# Tuning a nanobody against a Chitinophaga DUF6881 protein

A tryptophan on a β-strand stood out at this binding site, lying among other hydrophobic side chains and flanked by polar and acidic loops. It belonged to the target, a DUF6881 domain-containing protein from Chitinophaga, of which the sequence here may be a single domain. All structures and binding outcomes below were computed, not measured.

Target: MEYLKISWLHRFEDQPIFLYSEIDNQRFENRKIEIYEDGSFGIANCNFHFGGTALSDLVMPEIADISGDKQFFPELITQAEFELIWNQYYYFLS

Starting nanobody: QVQLVESGGGLVQAEGSLRLSCLVSGDVGYASSMGWYRQAPGKQREFVARIIWNFSIRYADSVRGRFTISKDNSKKTLYLQMGSLQPEDTAVYYCRLLSEDDYWGQGTQVTVSS

Numbering runs sequentially along each chain, without an antibody scheme. Every edit was made in the nanobody, and each design was compared with the parent sequence, meaning the best one so far.

At the outset, the nanobody's CDR1 loop lay against the target's Trp8, Gly68 and Asp69. CDR2 covered a hydrophobic patch that included Ile6, Met60 and Phe72, while CDR3 reached the target loop bearing Phe12, Asp14 and Gln15.

## Design 1

Two CDR2 edits, Phe55 to Met and Ser56 to Gln, were together predicted to diminish binding. The phenylalanine had rested on the target's Ile6, Leu19, Met60 and Phe72, whereas methionine lay along its Leu58 to Pro61 stretch. Glutamine kept serine's hydrogen bond to target Lys32 but exchanged Glu34 for Glu29. Leaving much of the hydrophobic patch may have been costly, though neither edit was isolated.

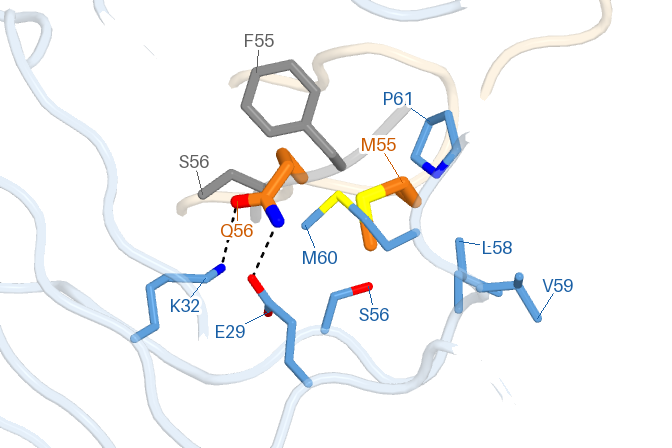
Phe55 to Met and Ser56 to Gln near target Glu29, Lys32 and Met60, with old side chains gray, new ones orange and target residues blue. These views use one predicted model apiece and draw its polar contacts as dashes; only those that persist from model to model count as bonds in the text.

## Design 2

With Ser32 to Lys in CDR1, predicted affinity stayed about level. Lysine still touched the target's Trp8 and Phe72, but a salt bridge to Asp69 replaced serine's hydrogen bonds to Asp69 and Gln71. The new charge pair seemingly only offset what was lost, and the starting sequence remained the parent.

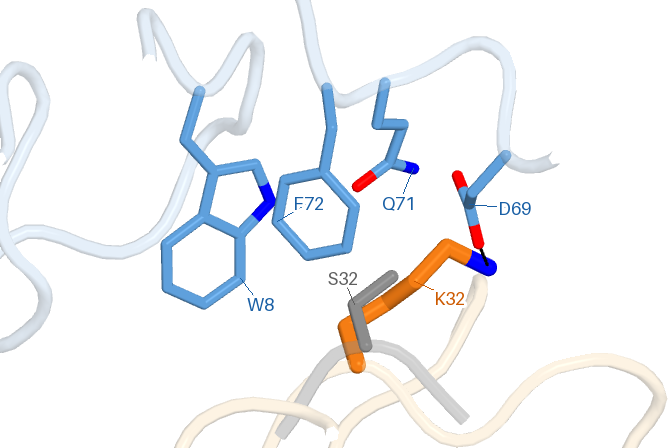
Ser32 to Lys beside target Trp8, Asp69, Gln71 and Phe72.

## Design 3

Ser32 to His was predicted to boost binding. Histidine preserved the hydrogen bonds to the target's Asp69 and Gln71 and packed against Trp8 and Gln71, though no longer Phe72. A polar ring may suit this spot because it offers both hydrogen bonding and a broad packing surface. Elsewhere, nanobody Tyr59 gained a backbone hydrogen bond with target Gly52. This design became the parent sequence.

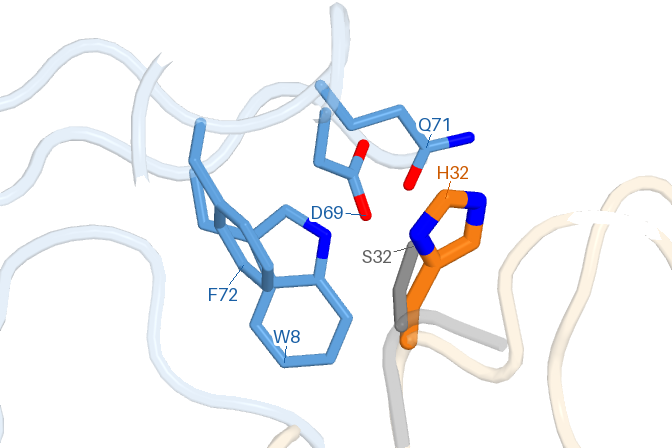
Ser32 to His beside target Trp8, Asp69, Gln71 and Phe72.

## Design 4

When Arg58 to Gln in CDR2 was paired with Arg96 to Tyr in CDR3, computed binding went down. Glutamine retained a hydrogen bond to the target's Tyr36 but lost the one to the Gly51 backbone. Tyrosine bonded to target Gln15 in place of arginine's salt bridge with Asp14, and nanobody Arg50 lost its bridge to target Glu34. Removing two positive charges from an acidic site plausibly hurt, but their shares were unknown.

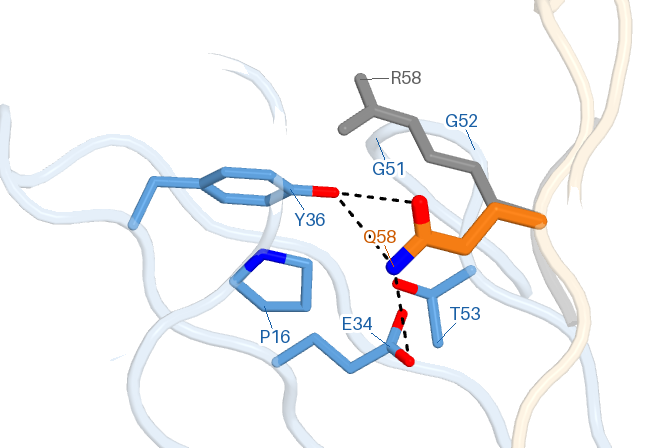
Arg58 to Gln near target Tyr36, Gly51 and Gly52.

## Design 5

Tyr30 to Ser with His32 to Ala, both in CDR1, scored below the parent sequence. Tyrosine had covered the target's Gly68 and Asp69 and bonded to the Gly68 backbone; serine offered only a hydrogen bond to Asp69. Alanine touched target Trp8 and Phe72 but could not make histidine's hydrogen bonds. Either loss could have contributed.

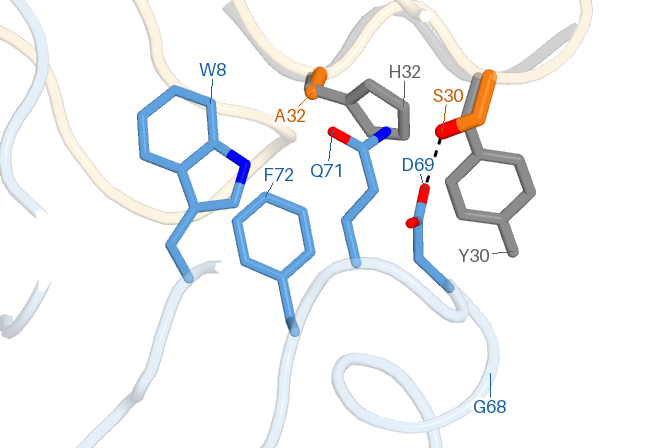
Tyr30 to Ser and His32 to Ala near target Trp8, Gly68, Asp69 and Gln71.

## Design 6

Predicted affinity fell sharply with Asn54 to Asp in CDR2. Asparagine had only grazed the target's Leu58, Val59 and Pro61, and aspartate made a backbone hydrogen bond to target Ser56. Over in CDR1, Tyr30 and His32 lost packing contacts. A negative charge beside hydrophobic residues may have unsettled the wider interface.

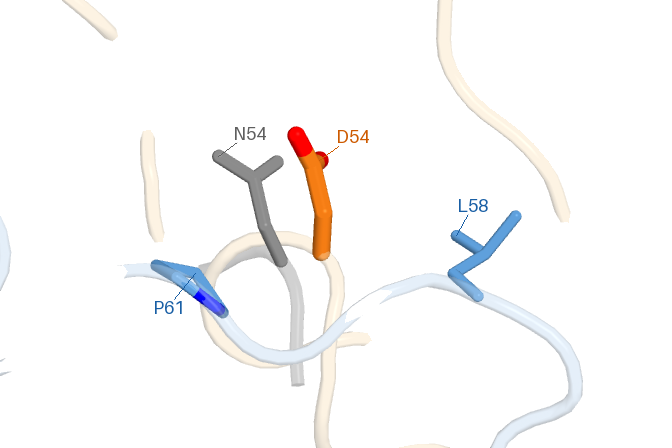
Asn54 to Asp beside target Leu58 and Pro61.

## Design 7

After Phe55 to Leu, computed binding dropped steeply. Leucine kept the target's Ile6 and Met60, traded Phe72 for Pro61, and bonded through its backbone to target Lys32. Meanwhile, the nanobody's His32 lost its hydrogen bonds and its contact with target Trp8. A branched side chain apparently could not seat the nanobody as the flat ring had.

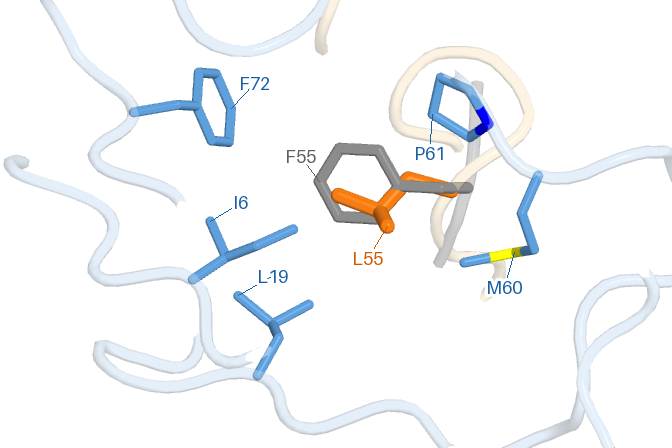
Phe55 to Leu among target Ile6, Leu19, Met60, Pro61 and Phe72.

## Design 8

On its own, His32 to Ala decreased predicted affinity. Alanine again touched the target's Trp8 and Phe72 without bonding to Asp69 or Gln71, which suggested that those polar partners mattered. This edit was thus enough for a decline, leaving the role of Tyr30 in design 5 unresolved.

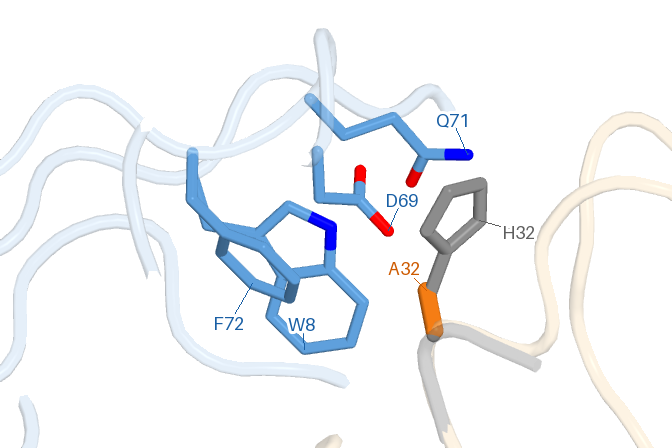
His32 to Ala beside target Trp8, Asp69, Gln71 and Phe72.

## Design 9

The CDR1 edit Ser33 to Thr was predicted to diminish binding. Threonine stayed against the target's Trp8 but lost serine's hydrogen bond to Gln15. Next door, nanobody His32 came away from target Trp8 and lost its bonds to Asp69 and Gln71. Even one extra methyl group may have crowded this position.

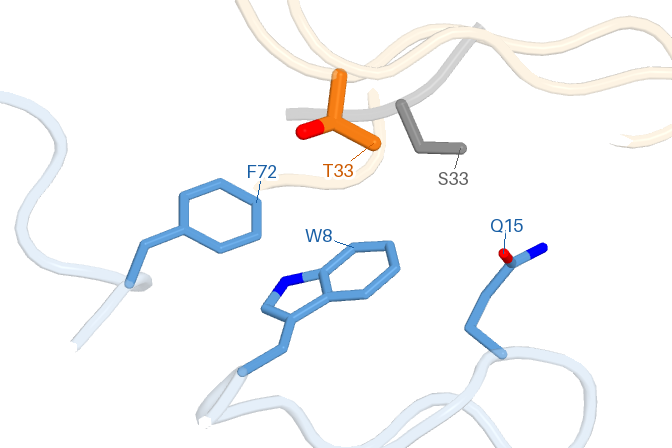
Ser33 to Thr near target Trp8, Gln15 and Phe72.

## Design 10

Asp101 to Gly in CDR3 left computed binding essentially unchanged. Aspartate had no consistent contact with the target, and glycine merely brushed its Phe12, so little seemed to depend on this side chain. The edit was not kept.

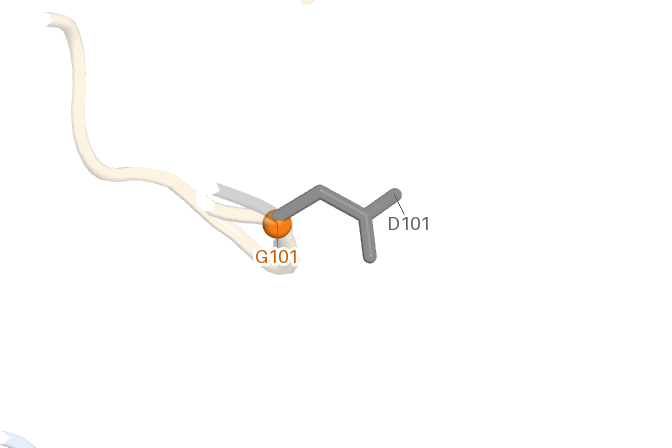
Asp101 to Gly, with no target residue near enough to be drawn.

## Design 11

With Ala31 to Phe in CDR1, predicted affinity rose. Neither residue made lasting contact with the target, and the only addition was nanobody Asn54 packing against target Leu58. The contacts did not really explain the result, although an effect on loop shape was possible. Phe31 joined His32 in the parent sequence.

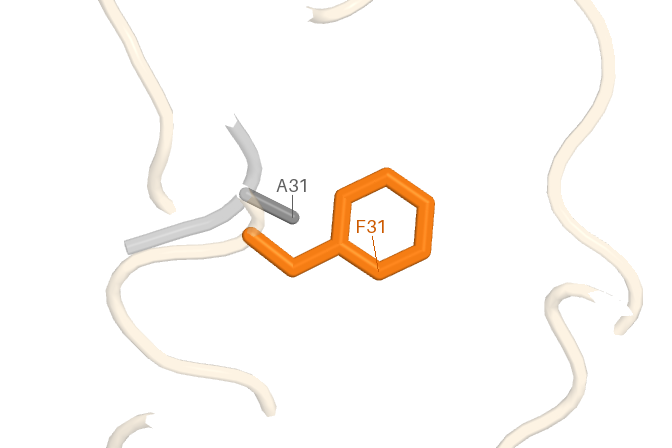
Ala31 to Phe, with no target residue near enough to be drawn.

## Design 12

Arg58 to Lys, combined with Asp102 to Glu in CDR3, scored above the parent sequence. Lysine stayed against the target's Gly52 and hydrogen-bonded to Tyr36, whereas arginine had bonded to the Gly51 backbone. Glutamate packed on target Phe12 as aspartate had. Both edits kept their charge while altering reach, perhaps refining the fit, but neither could be credited alone. Both were carried forward.

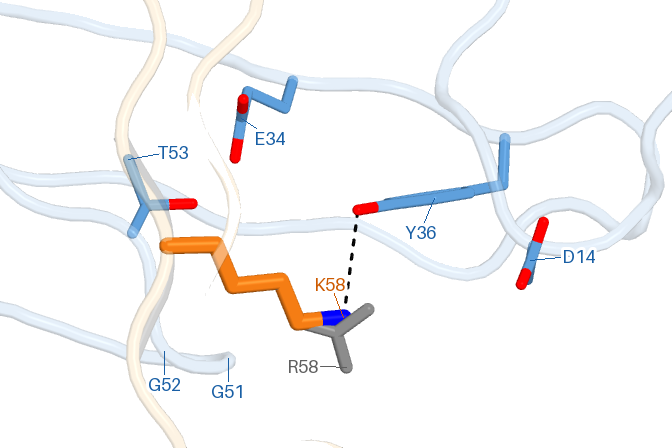
Arg58 to Lys near target Tyr36, Gly51 and Gly52.

## Design 13

Phe55 to Ile sent computed binding down. Isoleucine kept the ring's contacts with the target's Ile6, Met60 and Pro61 and even added Ile66 and Phe72. However, the nanobody's Tyr30, His32 and Trp53 lost interactions with target Gly68, Gln71 and Asp69, respectively. As with leucine, a change of shape seemed to carry costs elsewhere.

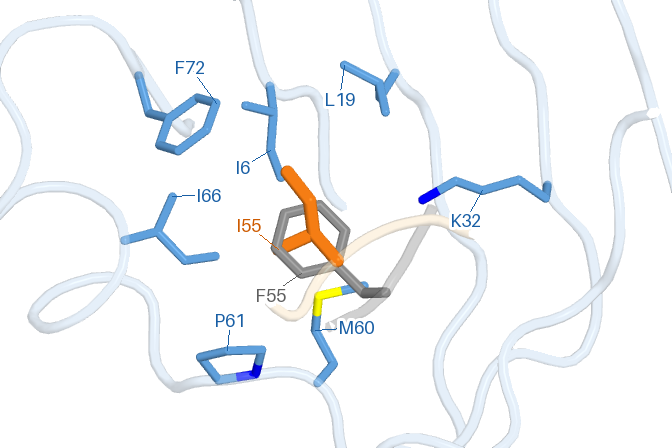
Phe55 to Ile among target Ile6, Met60, Pro61, Ile66 and Phe72.

## Design 14

For Ser33 to Arg, predicted affinity decreased greatly. Arginine kept contact with the target's Trp8, formed a salt bridge with Asp69 and bonded to Gln71, but gave up Gln15. Nanobody His32 lost its hold on those same first three residues, so arginine appeared to displace its neighbor. Like threonine, it pointed to a need for a small residue here.

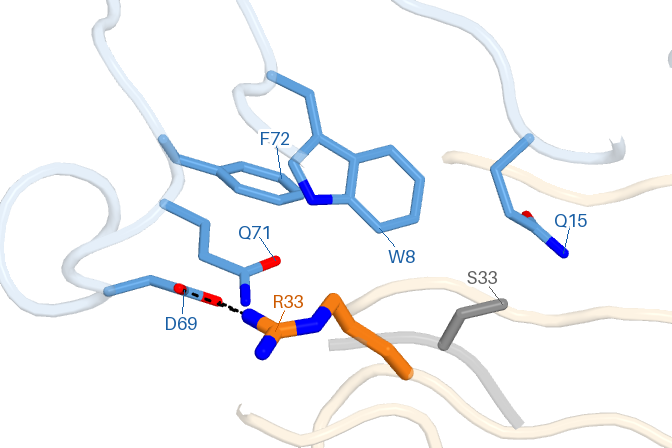
Ser33 to Arg near target Trp8, Gln15, Asp69 and Gln71.

## Design 15

Ser56 to Tyr scored far below the parent sequence. Serine had touched the target's Leu19 and hydrogen-bonded to Lys32. Tyrosine lost that bond, packing instead against Ile6, Leu19 and Lys32 and bonding to target Ser21. Nanobody Asn54 also left target Leu58 and Pro61, suggesting that the bulky ring shifted CDR2.

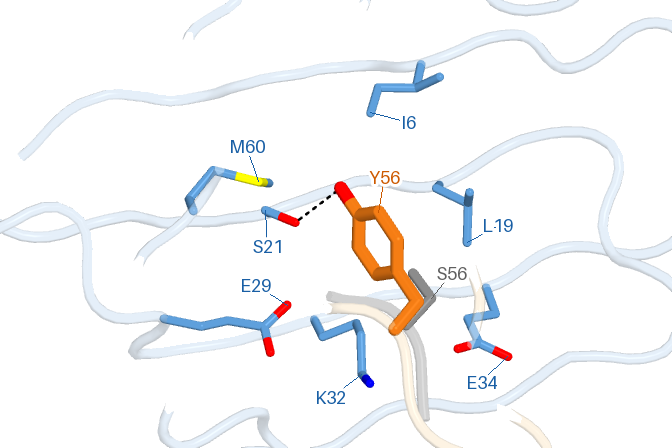
Ser56 to Tyr among target Ile6, Leu19, Ser21 and Lys32.

## Design 16

Predicted affinity fell when Leu98 was changed to Asp in CDR3. Leucine had packed against the target's Phe12 and Gln15; aspartate still touched Phe12 and hydrogen-bonded to Gln15, but nanobody Glu102 lost contact with Phe12. A carboxylate was probably a poorer cover for that aromatic ring, especially on a loop already carrying Asp14.

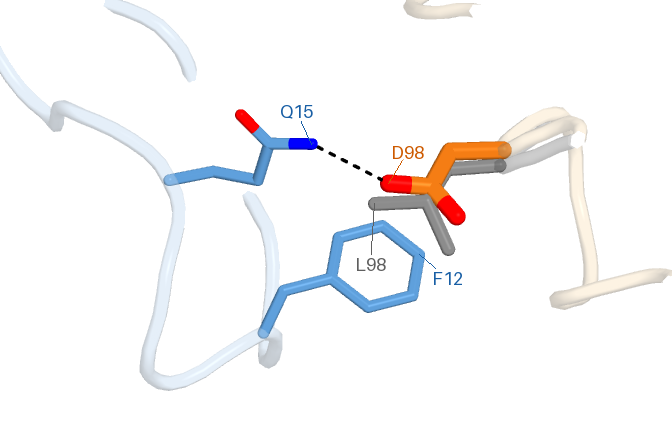
Leu98 to Asp beside target Phe12 and Gln15.

## Design 17

Ser56 to Asp was predicted to diminish binding. Aspartate turned serine's hydrogen bond with target Lys32 into a salt bridge, but also sat close to the target's negatively charged Glu34. Repulsion may have outweighed the bridge, and nanobody Trp53 lost its contacts with target Asp69 as well.

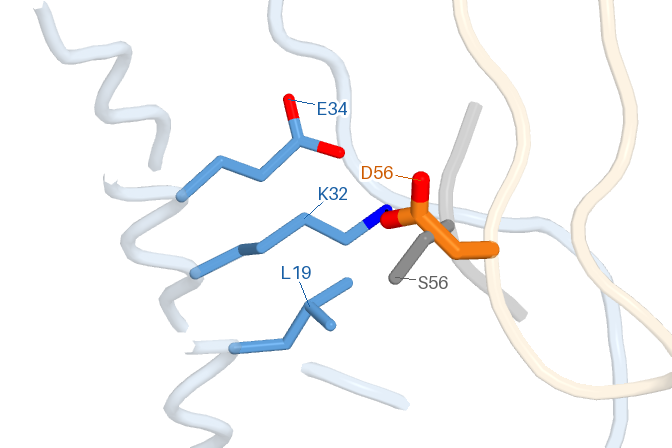
Ser56 to Asp near target Leu19, Lys32 and Glu34.

## Design 18

With Phe55 to Tyr, computed binding went down markedly. Tyrosine touched the same target residues, Ile6, Met60 and Pro61, but its hydroxyl found no hydrogen-bond partner on the target. The nanobody's neighboring Asn54 and Ser56 both lost packing contacts. The patch appeared sensitive to added polarity as well as shape.

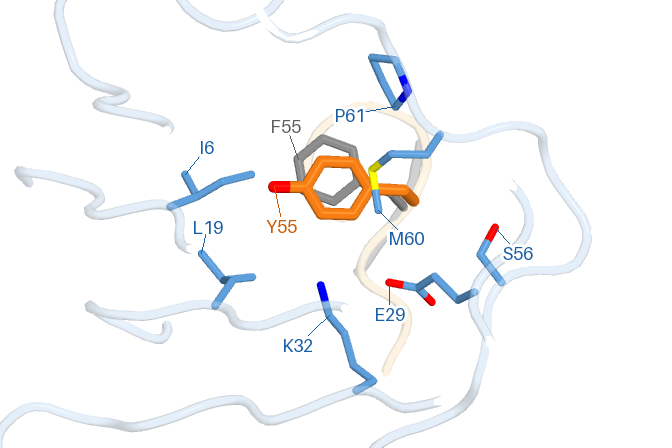
Phe55 to Tyr among target Ile6, Leu19, Met60 and Pro61.

## What the predictions favored

Design 12 was the best overall, combining Ala31 to Phe, Ser32 to His, Arg58 to Lys and Asp102 to Glu. Its predicted affinity was far above that of the starting nanobody, and its interface was modelled with confidence.

Final nanobody: QVQLVESGGGLVQAEGSLRLSCLVSGDVGYFHSMGWYRQAPGKQREFVARIIWNFSIKYADSVRGRFTISKDNSKKTLYLQMGSLQPEDTAVYYCRLLSEDEYWGQGTQVTVSS

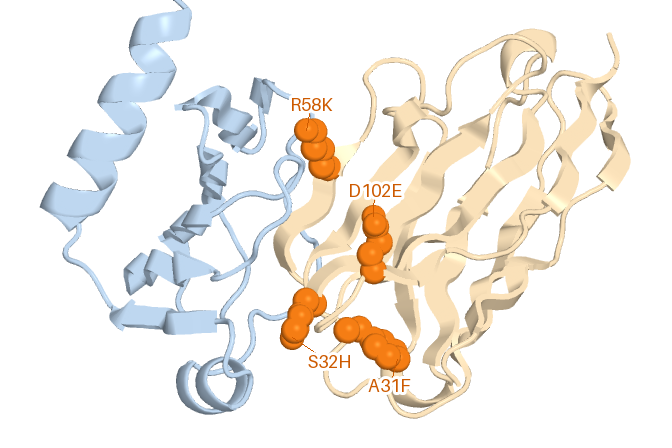
The whole final complex, with the target pale blue, the nanobody pale orange and side chains that differ from the start as orange spheres.

Around the target's Trp8, the predictions favored a polar ring at nanobody position 32 to engage Asp69 and Gln71, with a small serine at 33. Phenylalanine was preferred at 31, for unclear reasons. The hydrophobic patch suited phenylalanine at 55 over every replacement tried, flanked by neutral Asn54 and small Ser56. Nanobody Ile52 and Trp53 also packed there, but were never varied.

Toward the edges, the favored design paired nanobody Arg50 and Arg96 with target Glu34 and Asp14, bonded Lys58 to target Tyr36, and placed Leu98 and Glu102 against target Phe12. The predictions argued against aspartate at nanobody positions 54, 56 and 98, against extra bulk at 33 and 56, and against new salt bridges that cost neighboring residues their contacts.